The target is a MIP18 family-like domain-containing protein from Halobacteriales: MNESLDETDVEEAIQNVTHPEIDATLYDLEMINSVSVENDDVEIDVAIPMMGIPPAVKQILRDRLATALEGLVDDPTIEFVQMSDQQRQRFFEMEEENWSGGLEGETSSDSSAPF

The starting binder is a nanobody: QLQLQESGPGLVKPSETLSLTCTVSGGSVIEIGFRTGWIRQPPGKGLEWIGHISLWGRPRYEPSLENRVTISVDTSKNQFSLKLSSVTAADTAVYYCARRDGRKKTYHRGQGTLVTVSS

This is the structural model for those sequences.
């Protein structure tokens, strides 16, 4: 129903949101710790591998989640929390395998690049 | 226009620490979609990856150098650095700082600076 929002509605809306540098969803990167809905107030806890990242990166993550929620949630609250050791291990494995720097590149066989 | 410029001593004595700085202009040293790092070319040999640092600040190093190398970033000066400890003649090389644009699959490096390890 359009009058009642629950966590499943939010989770479905954001399930395909991807990382700005990594060809993976935020869920696959274990970056979505929790989704809470209370009286149509939505809070999403986003886990990051370290808290001292540039503010612009946090803002891009907020903007991508907010865009995915247009039409459902006007002003979602996005909180950043520190990843557990297990989450960080998974994140860095995924980053190493799927880092592309963004959407302009496809997976490439450019083996001449040293890093 | 993005530019990278290496600076530091060209002569280092054995057992001492090689220390280089890369100054970035025309772009930020830390930027979404980019990785920055160091490579070197010993005389008559191919390019060797030393290490790089990502947006998240986690360095990754060539395993054979891992226990002797440190890469760090100074965002206030738009610089990143290389320290390689306990050098030997085998560390003589042209050292390049480099920046990879993952989205365009392109690669910028500086002009390089020769570091000679000699008594």
């Amino acid at each position: 129903m359009n009058e009642s929002l629950d966590e499943t509605d939010v989770e479905e809306a954001i399930q395909n949101v991807t990382h700005p540098e990594i060809d993976a969803t935020l869920y696959d990167l274990e970056m979505i710790n929790s989704v809470s809905v209370e009286n149509d107030d939505v809070e999403i806890d986003v886990a990051i591998p370290m808290m001292g990242i540039p503010p612009a990166v946090k803002q891009i993550l907020r903007d991508r989640l907010a865009t995915a929620l247009e039409g459902l949630v006007d002003d979602p609250t996005i909180e950043f929390v520190q990843m557990s050791d297990q989450q960080r291990q998974r994140f860095f494995e995924m980053e190493e395998e799927n880092w592309s720097g963004g959407l302009e590149g496809e997976t490439s066989s450019d083996s001449s690049a040293p890093f | 226009q993005l530019q990278l410029q290496e600076s530091g001593p060209g002569l280092v004595k054995p057992s001492e620490t090689l220390s280089l700085t890369c100054t970035v202009s025309g772009g930020s040293v830390i930027e979404i979609g980019f990785r920055t790092g160091w490579i070197r070319q010993p005389p008559g040999k191919g390019l060797e990856w030393i290490g790089h640092i990502s947006l998240w600040g986690r360095p990754r190093y060539e395993p054979s150098l891992e226990n002797r190398v440190t890469i760090s970033v100074d965002t206030s000066k738009n610089q990143f650095s290389l320290k390689l400890s306990s050098v030997t003649a085998a560390d003589t090389a042209v050292y390049y700082c480099a920046r990879r644009d993952g989205r365009k699959k392109t690669y910028h490096r500086g002009q390089g600076t020769l570091v000679t390890v000699s008594s």

The site spans helices and loops. Binder Ile32, Leu55 and Trp56 cover a largely nonpolar patch that includes target Pro20, Ile53, Val57 and Phe91. Binder Arg35 and Arg100 lie against target Trp99 and Phe115, while target Glu21, Glu95 and Glu96 supply negative charge.

All structures and binding changes here are computed from predicted interfaces, not measured. Numbering runs sequentially along each chain, without an antibody scheme. Replacements are always in the binder, and each mutant is compared with its parent, the best design so far.

## Mutant 1: CDR1 and CDR3

What does Gly33→His + Ala98→Asp + Arg103→His + Lys105→Arg do? It is predicted to impair binding. In the parent, Gly33, Arg103 and Lys105 hydrogen-bond to the target, and Ala98 touches target Phe115. The mutant cannot be placed reliably, though a carboxylate beside that ring is one plausible cost.

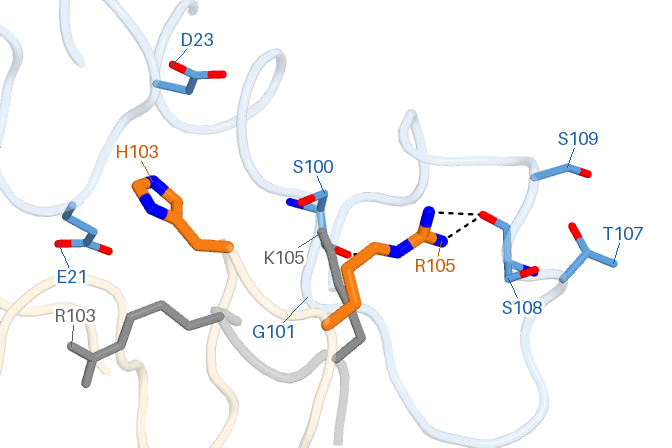
Arg103→His + Lys105→Arg, with old side chains gray, new ones orange, and target residues, including Ser100 and Gly101, blue. Throughout, dashed lines are the polar contacts of just the one model drawn; the description keeps to bonds found in a majority of the models.

## Mutant 2: CDR1 and CDR2

How does Gly33→Gln + Arg35→Phe + His52→Val + Arg58→His fare? It scores below the parent. Arg35, His52 and Arg58 all rest on target aromatic rings, among them Phe115 and Phe92. The new arrangement is uncertain, so we cannot tell which contacts survive.

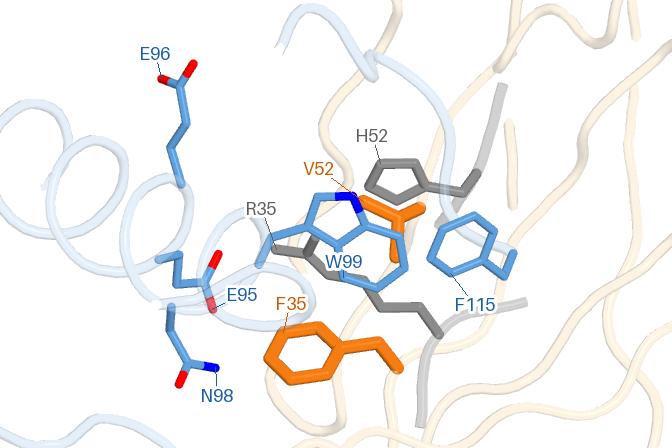
Arg35→Phe + His52→Val with target Glu95, Trp99 and Phe115.

## Mutant 3: All three loops

What about Glu31→Arg + Ile32→Lys + Trp56→Met + Tyr107→Ile? This set is predicted to diminish binding. Ile32 and Trp56 cover the parent's share of the nonpolar patch, so charging one and shrinking the other may spoil the fit. No dependable structure confirms this.

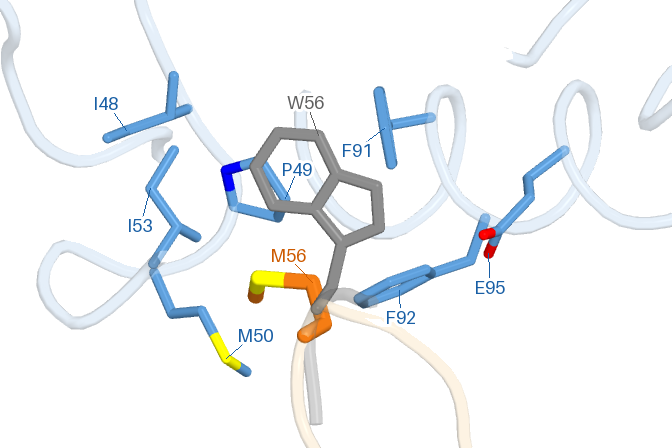
Trp56→Met, laid onto the parent's pose, with target Pro49, Ile53 and Phe91.

## Mutant 4: Position 102

What follows from Gly102→Lys alone? It is predicted to be damaging. The glycine only grazes target Trp99, Ser100 and Gly101, and the lysine's position is unresolved. The contacts do not explain the loss in this parent.

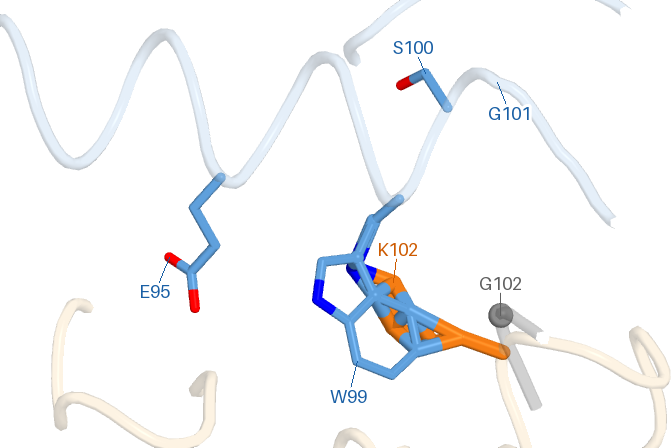
Gly102→Lys with target Trp99, Ser100 and Gly101.

## Mutant 5: Position 100

And Arg100→Tyr alone? It is predicted to improve binding. Tyrosine keeps the arginine's contacts with target Trp99 and Phe115 and adds target Ala113, while binder Arg35 gains a salt bridge to target Glu95. A flat ring probably suits these aromatic neighbours better than a flexible, charged chain. Tyr100 is carried forward.

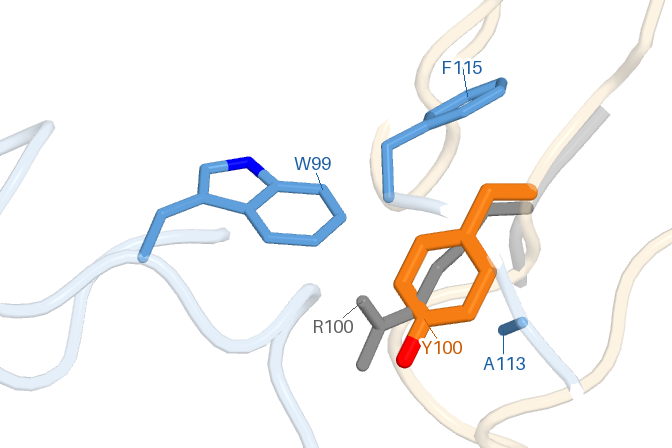
Arg100→Tyr with target Trp99, Ala113 and Phe115.

## Mutant 6: Positions 31, 33 and 56

Where does Glu31→Asn + Gly33→Tyr + Trp56→Thr land? It scores far below the parent. Trp56 spans target His19, Pro49, Ile53 and Phe91, a surface threonine is probably too small to cover. The mutant's geometry is uncertain, however, and bulk at position 33 may also matter.

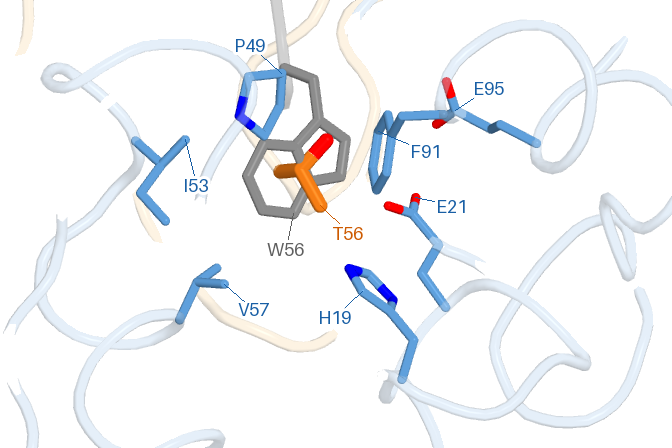
Trp56→Thr with target His19, Pro49, Ile53 and Phe91.

## Mutant 7: Ile32 and CDR3

What should we expect of Ile32→Tyr + Ala98→Val + Arg103→Phe + Lys105→Asn? It is predicted to impair binding severely. Ile32 sits against target Pro20 and Glu21, and Ala98 against target Phe115. Larger side chains might crowd either spot, but the modelled complex is too doubtful to say.

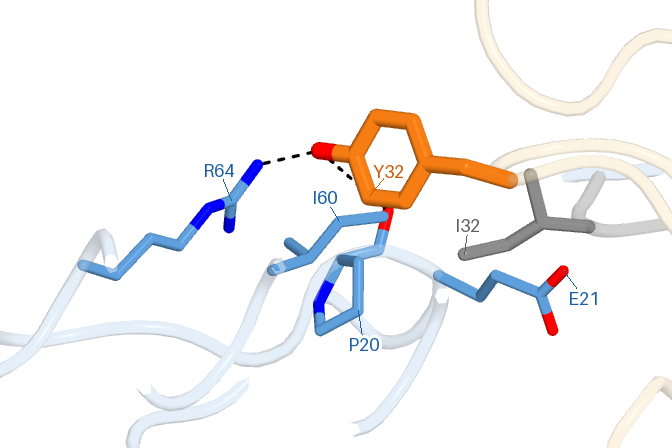
Ile32→Tyr with target Pro20, Glu21, Ile60 and Arg64.

## Mutant 8: Positions 32, 34 and 103

Does Ile32→Val + Phe34→Tyr + Arg103→Ile help or hurt? It is predicted to be very damaging. Valine shortens the side chain that meets target Pro20, and isoleucine replaces an arginine lying along target Gly101 and Gly102. Phe34 is peripheral. Without a trustworthy structure, the blame stays undivided.

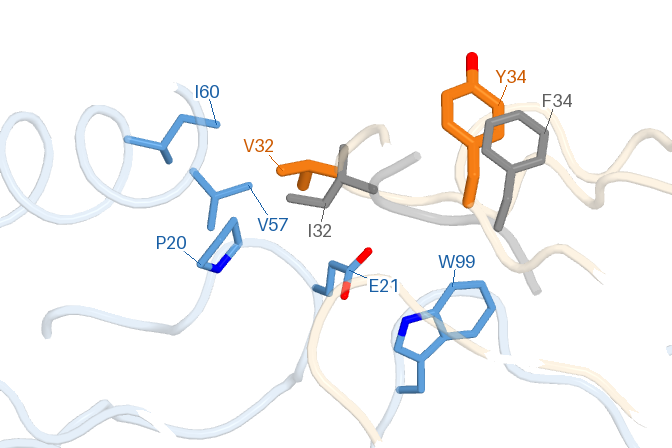
Ile32→Val + Phe34→Tyr with target Pro20, Glu21 and Trp99.

## Mutant 9: CDR2 and Lys105

How about Ser54→Thr + Arg58→His + Arg60→Lys + Lys105→Asn? Together they are predicted to boost binding. Ser54 hardly reaches target Glu95, whereas Thr54 nestles against it and forms a hydrogen bond. His58 keeps the contact with target Phe92. Lys60 retains the salt bridge to target Glu96, although positions 60 and 35 both lose theirs to target Glu95. Asn105 makes no lasting contact.

Elsewhere, binder Trp56 gains a hydrogen bond to target His19. A closer CDR2 fit may outweigh the lost salt bridges, and all four replacements pass into the parent.

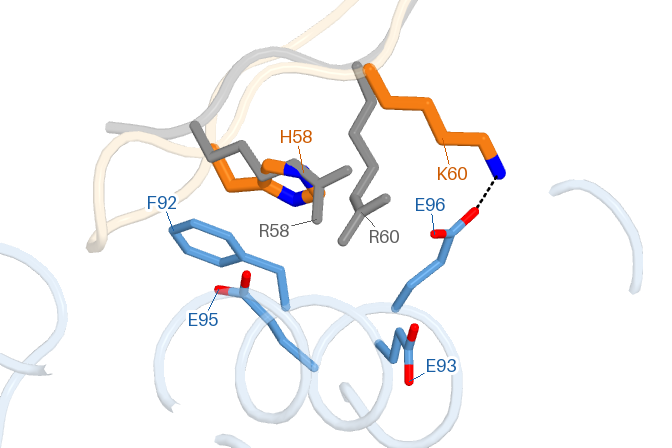
Arg60→Lys + Arg58→His with target Phe92, Glu95 and Glu96.

## Mutant 10: Ile32 and two glycines

What happens with Ile32→Leu + Gly33→Asp + Gly102→Lys? The mutant is predicted to diminish binding sharply. Leu32 loses the isoleucine's contact with target Ile60. Asp33 brings negative charge near target Glu21 and lacks the glycine's backbone hydrogen bond to it. Lys102 does engage target Asn98 and Trp99, apparently without making up the difference.

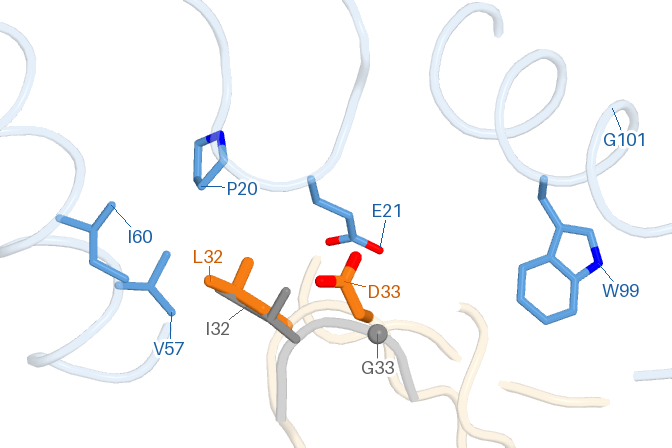
Ile32→Leu + Gly33→Asp with target Pro20, Glu21, Val57 and Ile60.

## Mutant 11: Across the interface

Which way does Ile32→Leu + Arg35→Tyr + Lys60→Ile + Tyr107→Leu go? It scores far below the parent. Its placement is unclear, but isoleucine cannot reproduce Lys60's salt bridge to target Glu96. Arg35's hydrogen bond to the backbone of target Phe115 is also at risk, as is Ile32's packing.

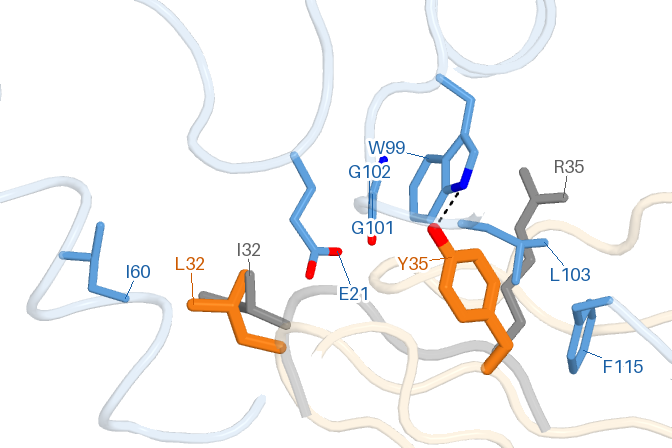
Arg35→Tyr + Ile32→Leu with target Ile60, Trp99 and Phe115.

## Mutant 12: Glu31 and CDR3

What comes of Glu31→Leu + Arg99→Tyr + Tyr100→Ile + Tyr107→Trp? The combination is predicted to impair binding greatly. In the parent, Tyr100 and Tyr107 both lean on target Phe115. Removing one ring and enlarging the other may upset that cluster, though the new contacts are unknown.

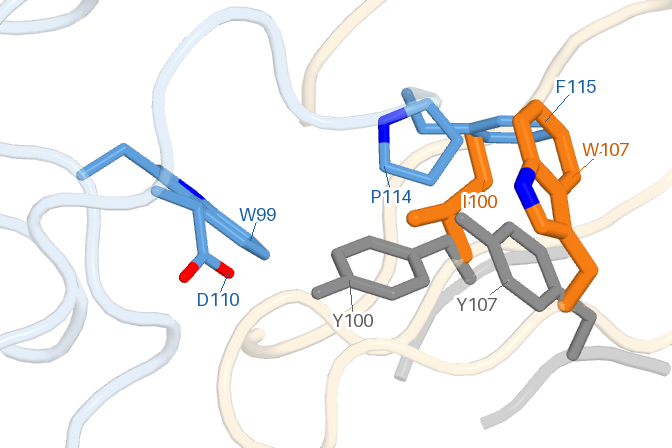
Tyr107→Trp + Tyr100→Ile, laid onto the parent's pose, with target Trp99, Pro114 and Phe115.

## Mutant 13: CDR1 and Leu55

How does Gly33→Asn + Phe34→Val + Thr36→Val + Leu55→Ile compare? It is predicted to be highly damaging. Gly33 hydrogen-bonds to target Glu21 and Leu55 touches target Glu21 and Val57, while the other two are marginal. No convincing complex emerges, leaving the cause open.

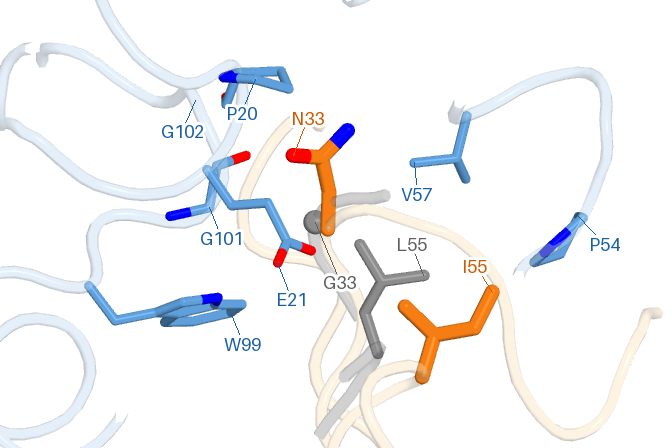
Leu55→Ile + Gly33→Asn with target Glu21, Pro54 and Val57.

## Mutant 14: Two glycines and Tyr107

What does Gly33→Asp + Gly102→Lys + Tyr107→Leu bring? It is predicted to be advantageous. Asp33 still sits near the like charge of target Glu21, but this time keeps the backbone hydrogen bond. Lys102 reaches beyond the glycine, bonding to that glutamate's backbone and lying along target Trp99 and Gly101. Leu107 holds target Phe115 but releases target Pro114.

Mutant 10 shares the first two replacements, so their value seems to depend on their company. All three are kept.

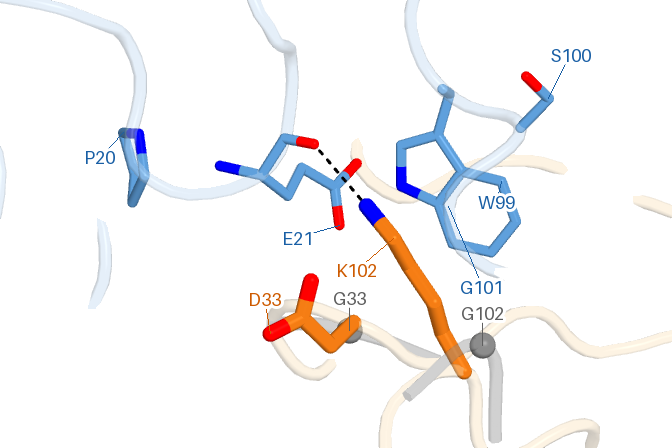
Gly102→Lys + Gly33→Asp with target Glu21, Trp99 and Gly101.

## Mutant 15: Positions 32, 35 and 100

And Ile32→Trp + Arg35→Gly + Tyr100→Asp? This mutant scores far below the parent. Arg35 and Tyr100 both cover target Trp99, which glycine and aspartate are unlikely to do, and tryptophan may overfill the space beside target Pro20. These are inferences from the parent, since the mutant has no reliable pose.

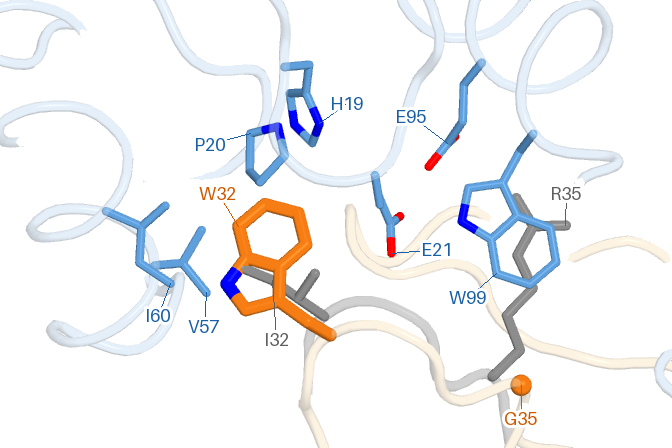
Ile32→Trp + Arg35→Gly, laid onto the parent's pose, with target Pro20, Val57 and Trp99.

## Mutant 16: Position 55

What is the effect of Leu55→Val alone? It is predicted to diminish binding markedly. Leucine reaches target Glu21, Ile53 and Val57, whereas the shorter valine meets only target Pro54. Binder Trp56 also moves its hydrogen bond from target His19 to Glu21. Reduced packing may be the cost, at least in this parent.

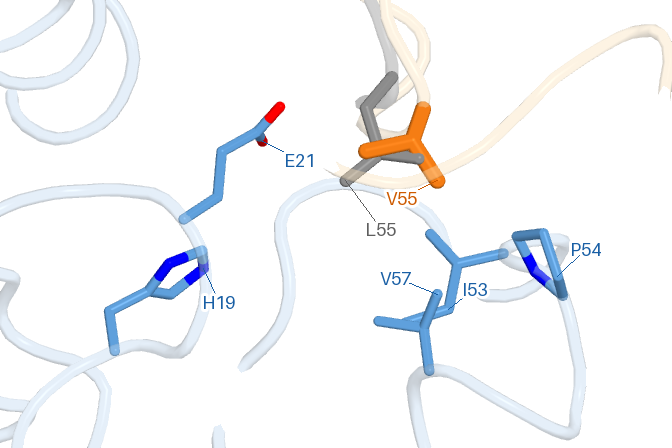
Leu55→Val with target Glu21, Ile53, Pro54 and Val57.

## Mutant 17: Position 32

What about Ile32→Leu by itself? It is predicted to be severely damaging. Leucine keeps target Pro20 and Val57 and adds Glu21, but again loses target Ile60. Binder Trp56 also gives up target Leu61. Since the two side chains are isomers, branching seems to matter, and this replacement may have contributed in mutants 10 and 11.

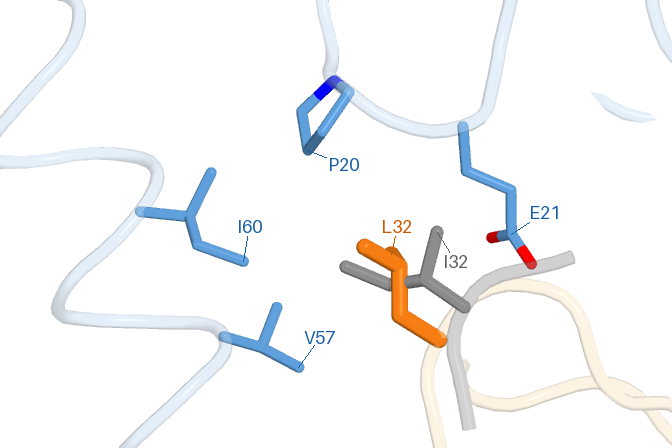
Ile32→Leu with target Pro20, Glu21, Val57 and Ile60.

## Mutant 18: Valines and an alanine

Where does Phe34→Val + Thr36→Ala + Leu55→Val + Thr106→Val fall? It scores above the parent and is carried forward. Val34 and Ala36 merely brush target Trp99 and Phe115, and position 106 still has no steady contact. Val55 and Trp56 shift much as in mutant 16, so those shifts cannot always be decisive.

Here, though, binder Arg35 gains a salt bridge to target Glu96 and packing on target Phe115. Smaller neighbours may let it settle differently, but no single replacement can be credited.

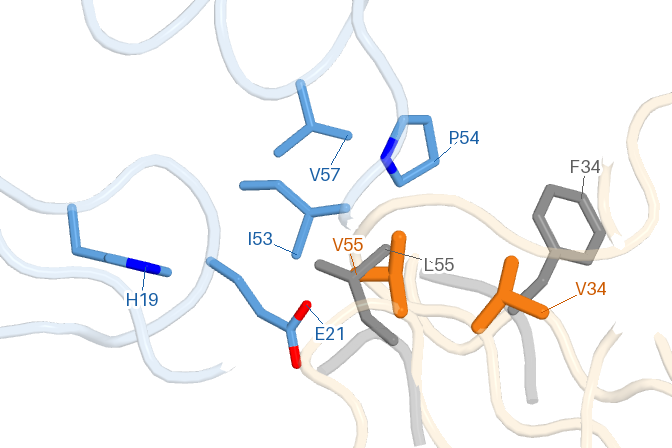
Leu55→Val + Phe34→Val with target Glu21, Ile53, Pro54 and Val57.

## What does this target want?

Mutant 18 is the best design overall, scoring far above the start, with a confidently predicted interface: QLQLQESGPGLVKPSETLSLTCTVSGGSVIEIDVRAGWIRQPPGKGLEWIGHITVWGHPKYEPSLENRVTISVDTSKNQFSLKLSSVTAADTAVYYCARYDKRKNVLHRGQGTLVTVSS

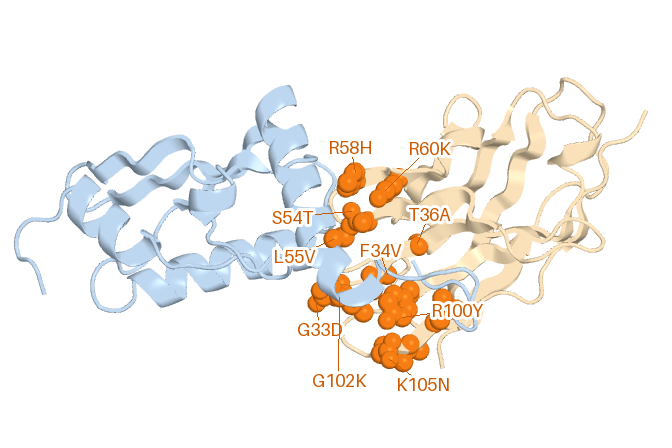
The final complex, with the target pale blue, the binder pale orange, and side chains that differ from the start as orange spheres.

At the nonpolar patch, the predictions favor binder Ile32 against target Pro20 and Val57, and the broad ring of Trp56 against target Pro49, Ile53 and Phe91. Every mutant altering either scores below its parent, although Trp56 is never replaced alone.

Around target Trp99 and Phe115, they favor an aromatic Tyr100, the only gain traced to a single replacement, supported by binder Arg35, Trp49, His52 and Ala98. The acidic helix appears to suit hydrogen-bonding and positive side chains: binder Thr54 and His58 for target Glu95, and binder Arg35 and Lys60 for target Glu96. Each successive parent also keeps the backbone hydrogen bond from position 33 to target Glu21.

The predictions argue against reshaping Ile32, even to leucine, and less directly against shrinking Trp56, removing the ring at 100, or neutralizing 35 and 60. Binder Asp33, Val55 and Lys102 are favored only in particular combinations, so avoid assuming that they will help on their own.